# Editing a nanobody against a BrnT family toxin

How does a binder grip a surface that mixes small side chains and exposed backbone with aromatic rings and charges of both signs? Nonpolar patches need close-fitting cover, while polar groups that lose their water need new partners. This is the problem posed by our target, a BrnT family toxin from Alphaproteobacteria, at a site built from helices, a strand and loops. All structures and binding effects here are computed, and experiments would be needed to confirm them.

Target sequence: MTESLTHLFAGISEFGWNPPKRESNLIDHKIDFAHVRQIFDGYIFVRRSDRHGEIRYQIFGYLEGREVAVACTIRGTFCHIISARRARKDERRKYYDRL

Starting nanobody: EVQLVESGGGLVQPGGSLRLSCAASGFTFSGSSAIHWVRRAPGKGEELVARIFPGDGSTYYADSVKGRFTISADISKNTAYLQMNSLRVEDTAVYYCARIYTRQIGGDALIRYRHWGQGTLVTVSS

Predicted starting complex, target first:
Amino acid sequence: MTESLTHLFAGISEFGWNPPKRESNLIDHKIDFAHVRQIFDGYIFVRRSDRHGEIRYQIFGYLEGREVAVACTIRGTFCHIISARRARKDERRKYYDRL
Amino acid sequence: EVQLVESGGGLVQPGGSLRLSCAASGFTFSGSSAIHWVRRAPGKGEELVARIFPGDGSTYYADSVKGRFTISADISKNTAYLQMNSLRVEDTAVYYCARIYTRQIGGDALIRYRHWGQGTLVTVSS
């Protein structure tokens, strides 16, 4: 199962989102979905995080001086961003402990 | 220091073939790494062409190259290859290889994308 996470996320090459959600996320969290791709320039941690019967993933990474948590779905090489927020203190600790 | 050095590019006519090489140093090919071939055509962004996990041999190909390109790895030489057959003018680009580091950590995965080297130019022209 963990091998499928590495294969899935090693192949991501395209990103997309719902445009109204991009706008609300920028207002609510001060994180622009269009910049989220940049977290792949460093280390990321990924886990499966199903919600409402839908297979979802969380990506933890570093964006513009901040640790962020990104919720997404994946289809092939396409990553659909659902939300992006500042990582919580416990999530930031896990991110650094695993480096 | 992780380094990847691409070679094997050149000028070829449509329908021709080339074999690209990606020699790696600073790490060994294992289940913790994936190797990408990525291309960048003039005035265009980056396109993932193919990926291999050398540890288990699993592969991915972009739809634009399926059936024409084959990625492989020789663990003993720490080298990955891209065999490109039935080349088209649209395949003209600088080709880069890149390492993706992966590690299982409990139920989670650590992933790091690496920048590619200087690349190797493939020109397909009649």

Residues are numbered sequentially along each chain, not by an antibody scheme. Each mutant carries one edit to the binder and is compared with the reference, the best design up to that point.

## S58I

For the binder carrying S58I, association with the target is predicted to be less favorable than for the starting design. In CDR2, S58 hydrogen-bonds to target H7. Isoleucine replaces the hydroxyl with branched hydrocarbon, which may fit poorly beside the histidine, though the mutant's placement is too uncertain to show this. Serine stays.

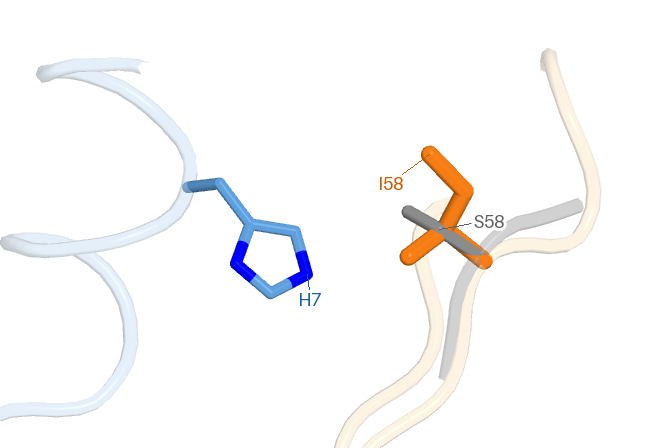
S58I beside target H7, with the old side chain in gray, the new one in orange and the target in blue. Dashes in these pictures mark polar contacts in a single prediction; the text goes by what most predictions agree on, which may be fewer bonds.

## D108K

The D108K substitution reduces predicted affinity. D108, in CDR3, lies against target R47 and forms a salt bridge with target R98. The mutant has no reliable geometry, but a positive lysine near these arginines would plausibly turn attraction into repulsion. The edit is dropped.

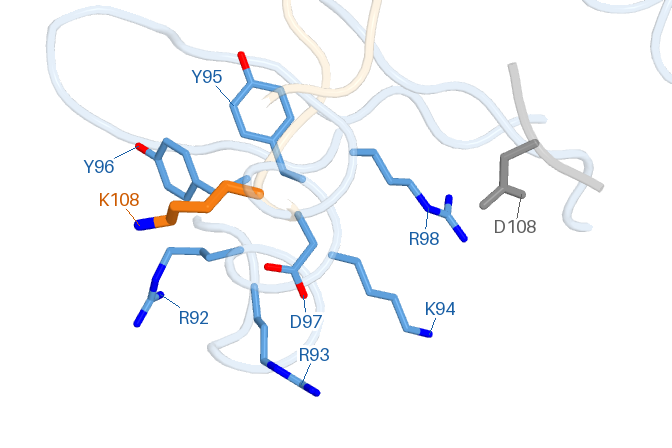
D108K laid onto the earlier design's pose, with target residues R92 through R98.

## R51F

Relative to the reference, R51F makes the modelled interaction stronger. The CDR2 arginine hydrogen-bonds to the backbone of target H7 and touches target A10. Phenylalanine instead rests on target G11, and the binder's framework residue L48 gains contact with target S13. Glycine leaves its backbone accessible, so a flat ring may cover it well without the cost of burying a charge. This mutant becomes the reference.

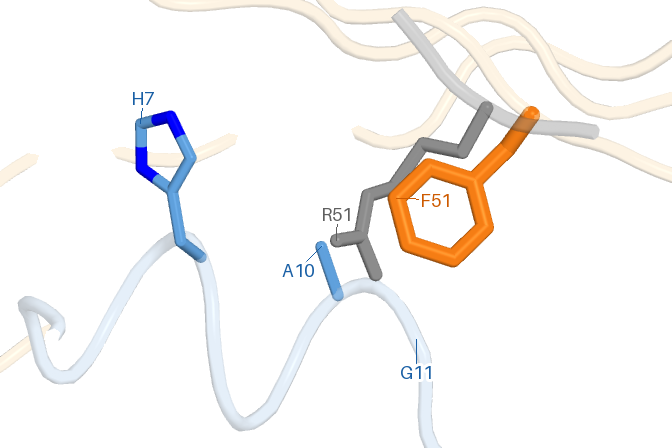
R51F with target H7, A10 and G11.

## Q104E

The CDR3 edit Q104E leaves predicted binding about as it is. Glutamine and glutamate both only graze target T6, so the added charge probably stays in water, where it matters little. The reference keeps glutamine.

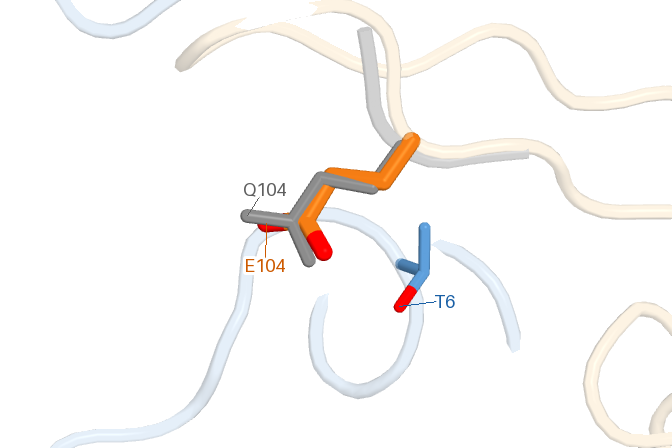
Q104E near target T6.

## A34F

With A34F, computed association is on par with the reference. The CDR1 alanine scarcely reaches target A10, whereas phenylalanine lies against target T6, H7 and A10. However, binder F53 loses its own contact with that alanine. The new ring may therefore be trading one contact for another, and it is not kept.

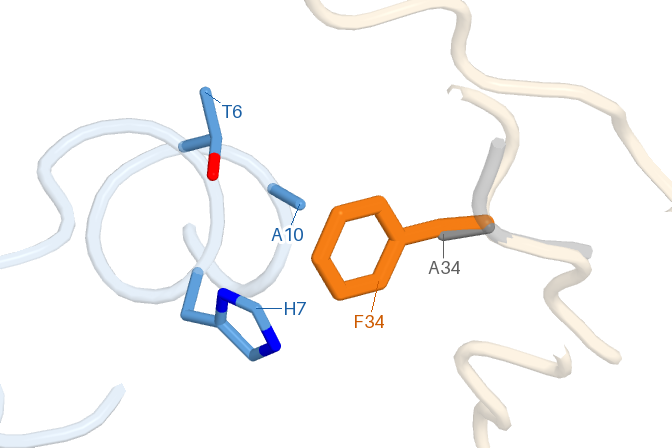
A34F with target T6, H7 and A10.

## S58R

The S58R substitution is roughly neutral for predicted affinity. In the current reference, S58 only brushes target H7. Arginine leans on that histidine and forms a salt bridge with target E3. The cost of desolvating and ordering a long side chain may cancel these gains, and serine is retained.

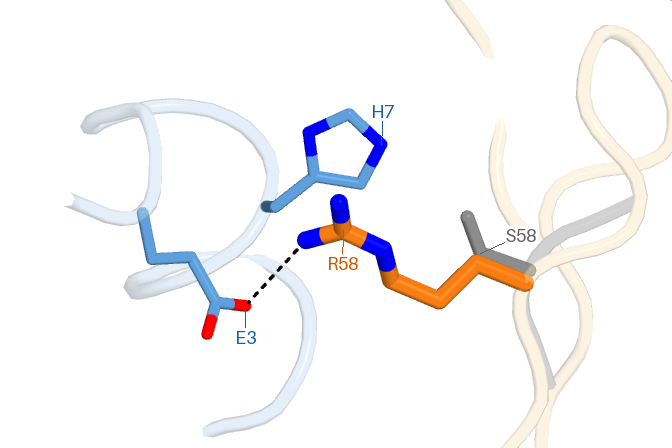
S58R with target E3 and H7.

## Y101M

Compared with the reference, Y101M makes the predicted interaction weaker. The CDR3 tyrosine has only marginal contact with target Y43 in this reference. Methionine has no lasting target contact, although binder L110 now reaches target L99. So small a contact loss hardly explains the result; perhaps the ring supports the shape of CDR3. Tyrosine stays.

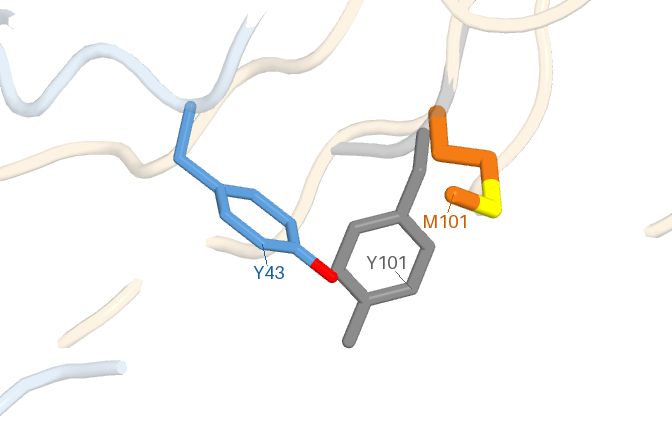
Y101M near target Y43.

## F53Y

In CDR2, F53Y weakens modelled binding. F53 sits against target H7 and A10. Tyrosine adds just a hydroxyl, which could crowd this spot or be buried without a partner. The mutant cannot be placed reliably enough to test either idea, and it is set aside.

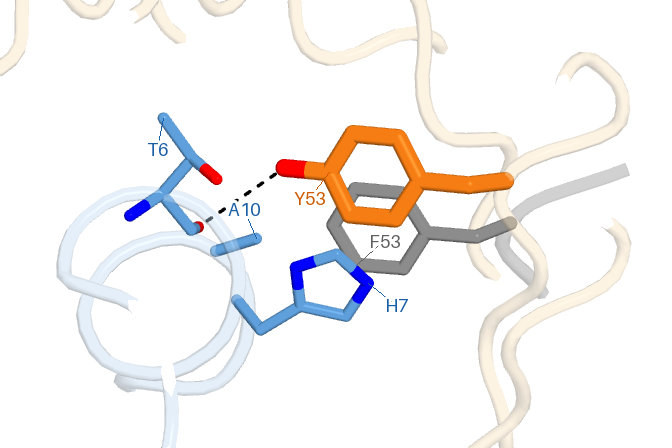
F53Y with target T6, H7 and A10.

## F53L

For the F53L mutant, predicted association is disfavored relative to the reference. Leucine remains hydrophobic but lacks the flat face that phenylalanine offers target H7 and A10. Its bound arrangement is uncertain, yet together with F53Y it suggests that both shape and nonpolar character matter here. Phenylalanine stays.

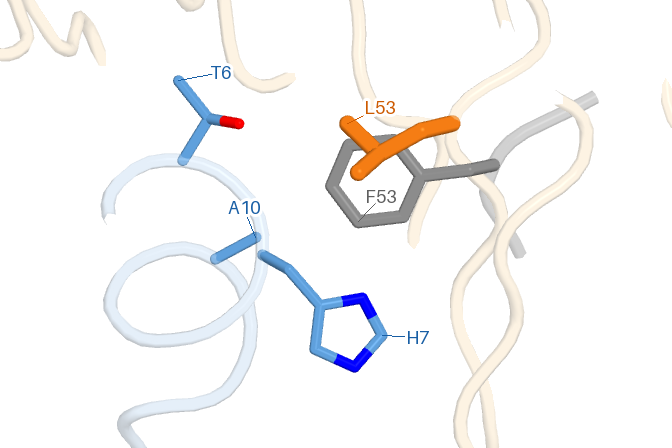
F53L with target T6, H7 and A10.

## Y113Q

The Y113Q substitution has little effect on computed affinity. In the reference, this CDR3 tyrosine hydrogen-bonds to the backbone of target F9 and A10 and contacts target A10 and F40. Glutamine merely skims target D41 and G42, and binder I111 loses contact with target V46. The tyrosine's interactions apparently bring little net benefit, for reasons the contacts do not reveal. The reference is unchanged.

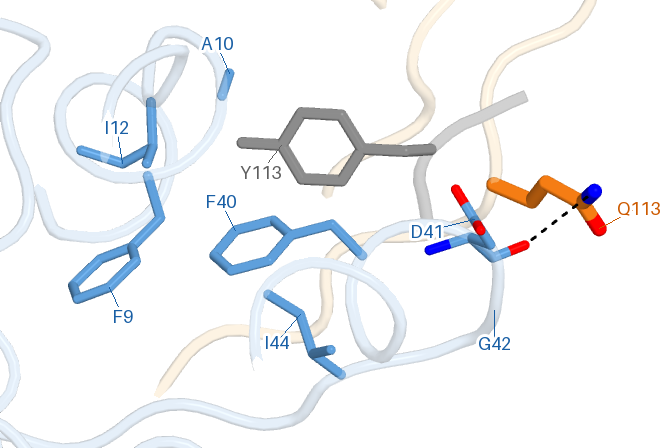
Y113Q with target residues including F9, A10, F40, D41 and G42.

## D108N

Relative to the reference, D108N makes the modelled interaction neither stronger nor weaker. Asparagine preserves aspartate's contacts with target F45 and R47 but gives up the salt bridge to target R98. Read alongside D108K, this suggests that the negative charge is dispensable, while a longer, positive side chain is unwelcome. Aspartate is retained.

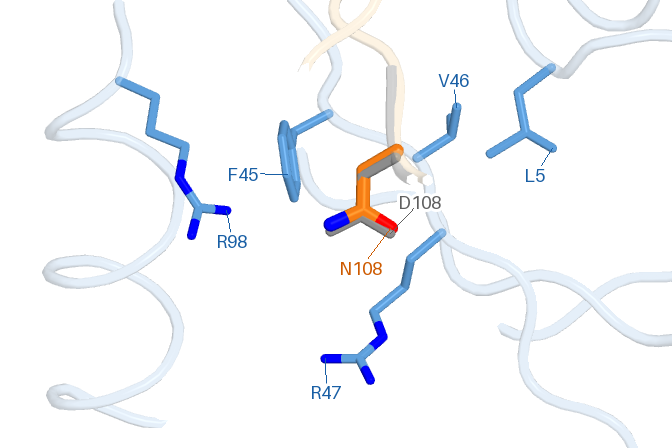
D108N with target L5, F45, V46, R47 and R98.

## Y101L

The CDR3 edit Y101L weakens predicted binding and is dropped. Tyrosine's light touch on target Y43 offers little explanation, and the mutant's contacts are unresolved. As with methionine, hydrophobicity alone seems unable to replace the aromatic side chain.

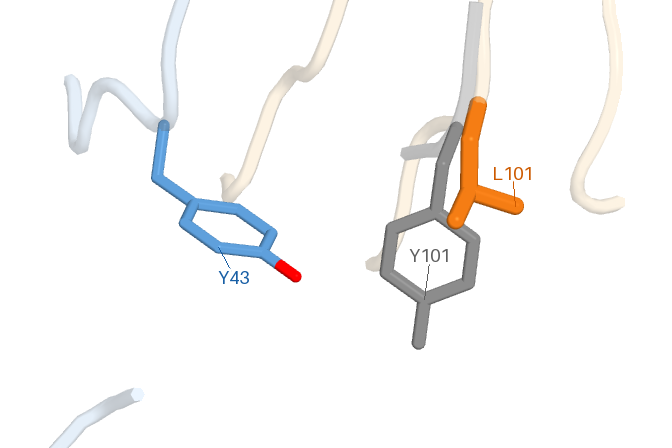
Y101L near target Y43.

## F51L

For the binder carrying F51L, association is expected to be less favorable than for the reference. F51 covers target G11, and no dependable arrangement emerges for leucine. The benefit of R51F may thus depend on the broad ring as well as on removing a charge. Phenylalanine is kept.

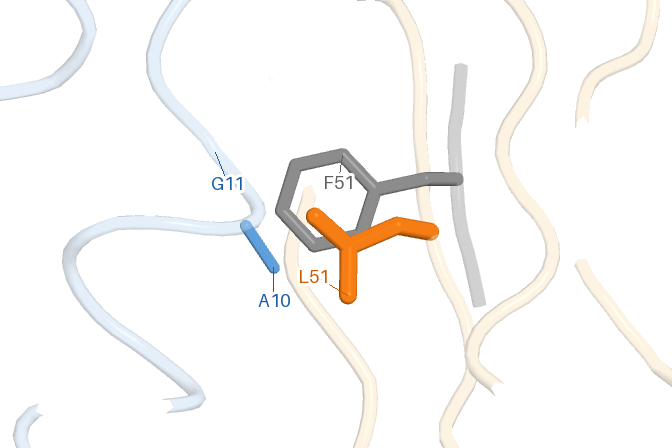
F51L with target A10 and G11.

## Y101P

The Y101P substitution greatly reduces predicted affinity and is discarded. Losing a glancing contact with target Y43 seems insufficient cause, and the mutant's placement is unclear. Proline removes the aromatic ring, restricts the backbone and lacks an amide hydrogen, so it may disturb CDR3 more than methionine or leucine does.

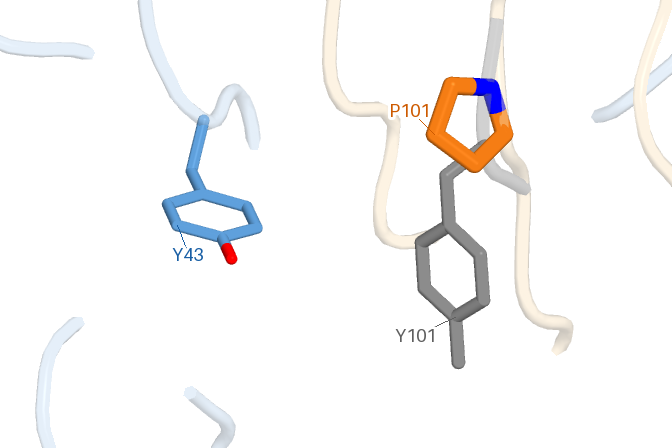
Y101P near target Y43.

## R103D

Against the reference, R103D makes the computed interaction far weaker. In CDR3, R103 donates a hydrogen bond to the backbone of target R98. Aspartate is shorter, cannot donate that bond and may be repelled by nearby oxygens at the end of the target chain. Without a trustworthy mutant structure, this remains an inference. Arginine stays.

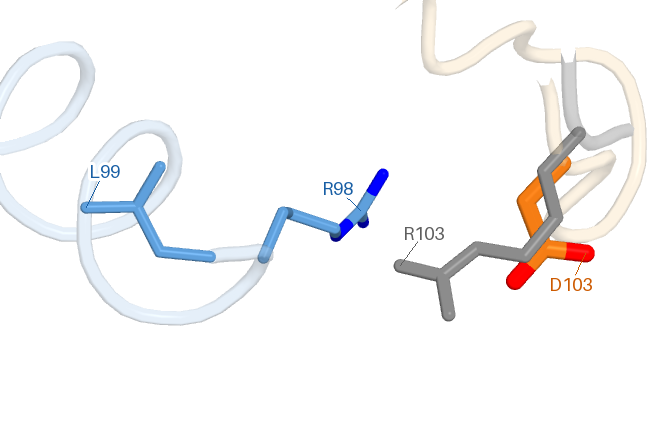
R103D with target R98 and L99.

## Y113R

In CDR3, Y113R strengthens predicted binding. Tyrosine's hydrogen bonds to the backbone of target F9 and A10 disappear, and arginine only brushes target I12, F40 and D41. Elsewhere, binder L48 gains contact with target T77. These contacts do not clearly explain the gain. Since uncharged glutamine brings no benefit here, attraction toward the target's acidic D41 is one possibility. The new reference carries R51F and Y113R.

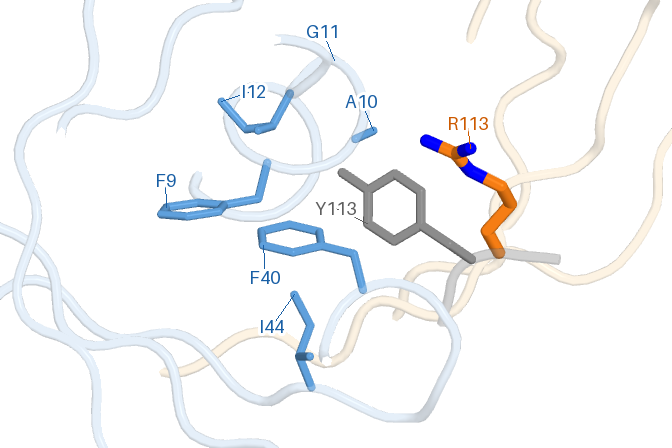
Y113R with target residues including F9, A10, I12 and F40.

## R112S

With R112S, modelled association is strongly favored over the reference. The CDR3 arginine lies against target G42 and Y43. Serine keeps the contact with Y43, while the neighboring binder residue R113 settles against target D41 and G42. Removing a bulky positive side chain may relieve crowding or repulsion, letting the remaining arginine approach the target. R112S joins the reference.

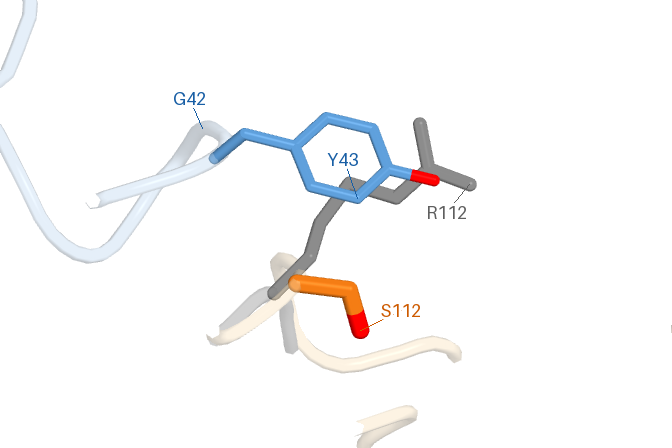
R112S with target G42 and Y43.

## F53I

The F53I substitution lowers predicted affinity. Phenylalanine contacts target H7 and A10, whereas isoleucine reaches only H7. Binder F51 picks up contacts with both, but binder D56 and S58 lose their hydrogen bonds to target H7, and binder L48 parts from target S13. The branched side chain appears to unsettle the fit of CDR2, and the edit is not kept.

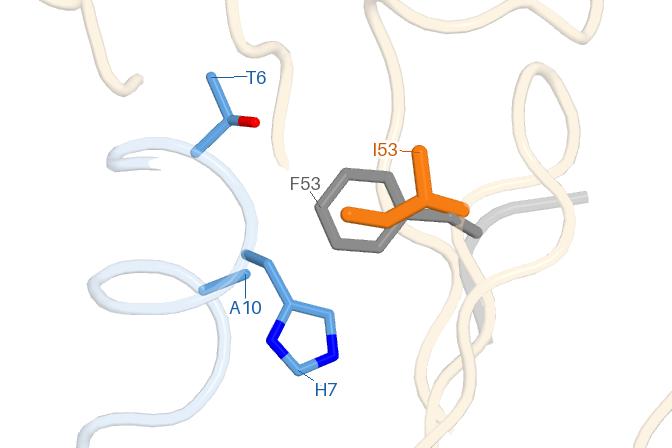
F53I with target T6, H7 and A10.

## The final design

The best design carries R51F, R112S and Y113R. It is predicted to bind much more strongly than the starting nanobody, and its interface is modelled with confidence.

Final sequence: EVQLVESGGGLVQPGGSLRLSCAASGFTFSGSSAIHWVRRAPGKGEELVAFIFPGDGSTYYADSVKGRFTISADISKNTAYLQMNSLRVEDTAVYYCARIYTRQIGGDALISRRHWGQGTLVTVSS

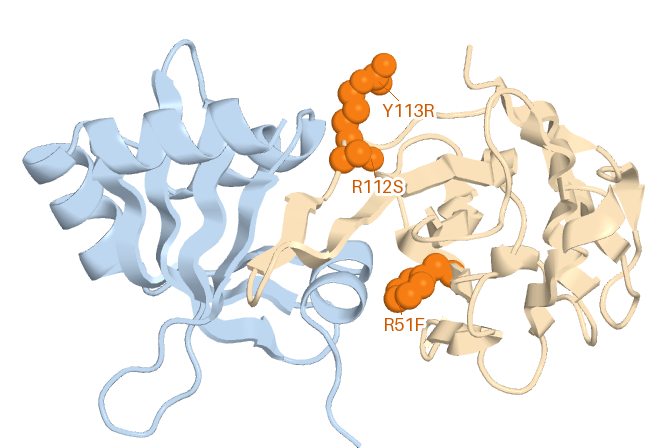
The whole final complex, with the target in pale blue, the binder in pale orange and the side chains changed by R51F, R112S and Y113R as orange spheres.

## What this target wants from a binder

Around target H7, A10 and G11, the predictions favor flat, nonpolar rings, with phenylalanine at binder positions 51 and 53. Polar binder residues complete this patch: H36 hydrogen-bonds to the backbone of target A10, and D56 and S58 to target H7.

Along the target strand, binder A109 and I111 pair backbone to backbone with target V46 and I44, although no mutant tests these positions. Nearby, the predictions favor a small serine at binder position 112 next to an arginine at 113 that can reach target D41. They also favor keeping binder Y101 and R103, even though neither is among the final design's main contacts. Binder position 108 accepts either aspartate or asparagine.

The predictions argue most strongly against proline at binder position 101 and aspartate at 103. They also disfavor aliphatic replacements for the rings at 51, 53 and 101, tyrosine at 53, isoleucine at 58 and lysine at 108. Extra contacts from positions 34 and 58 bring no clear predicted gain, so a new contact is best weighed against what it displaces and what it costs to bury.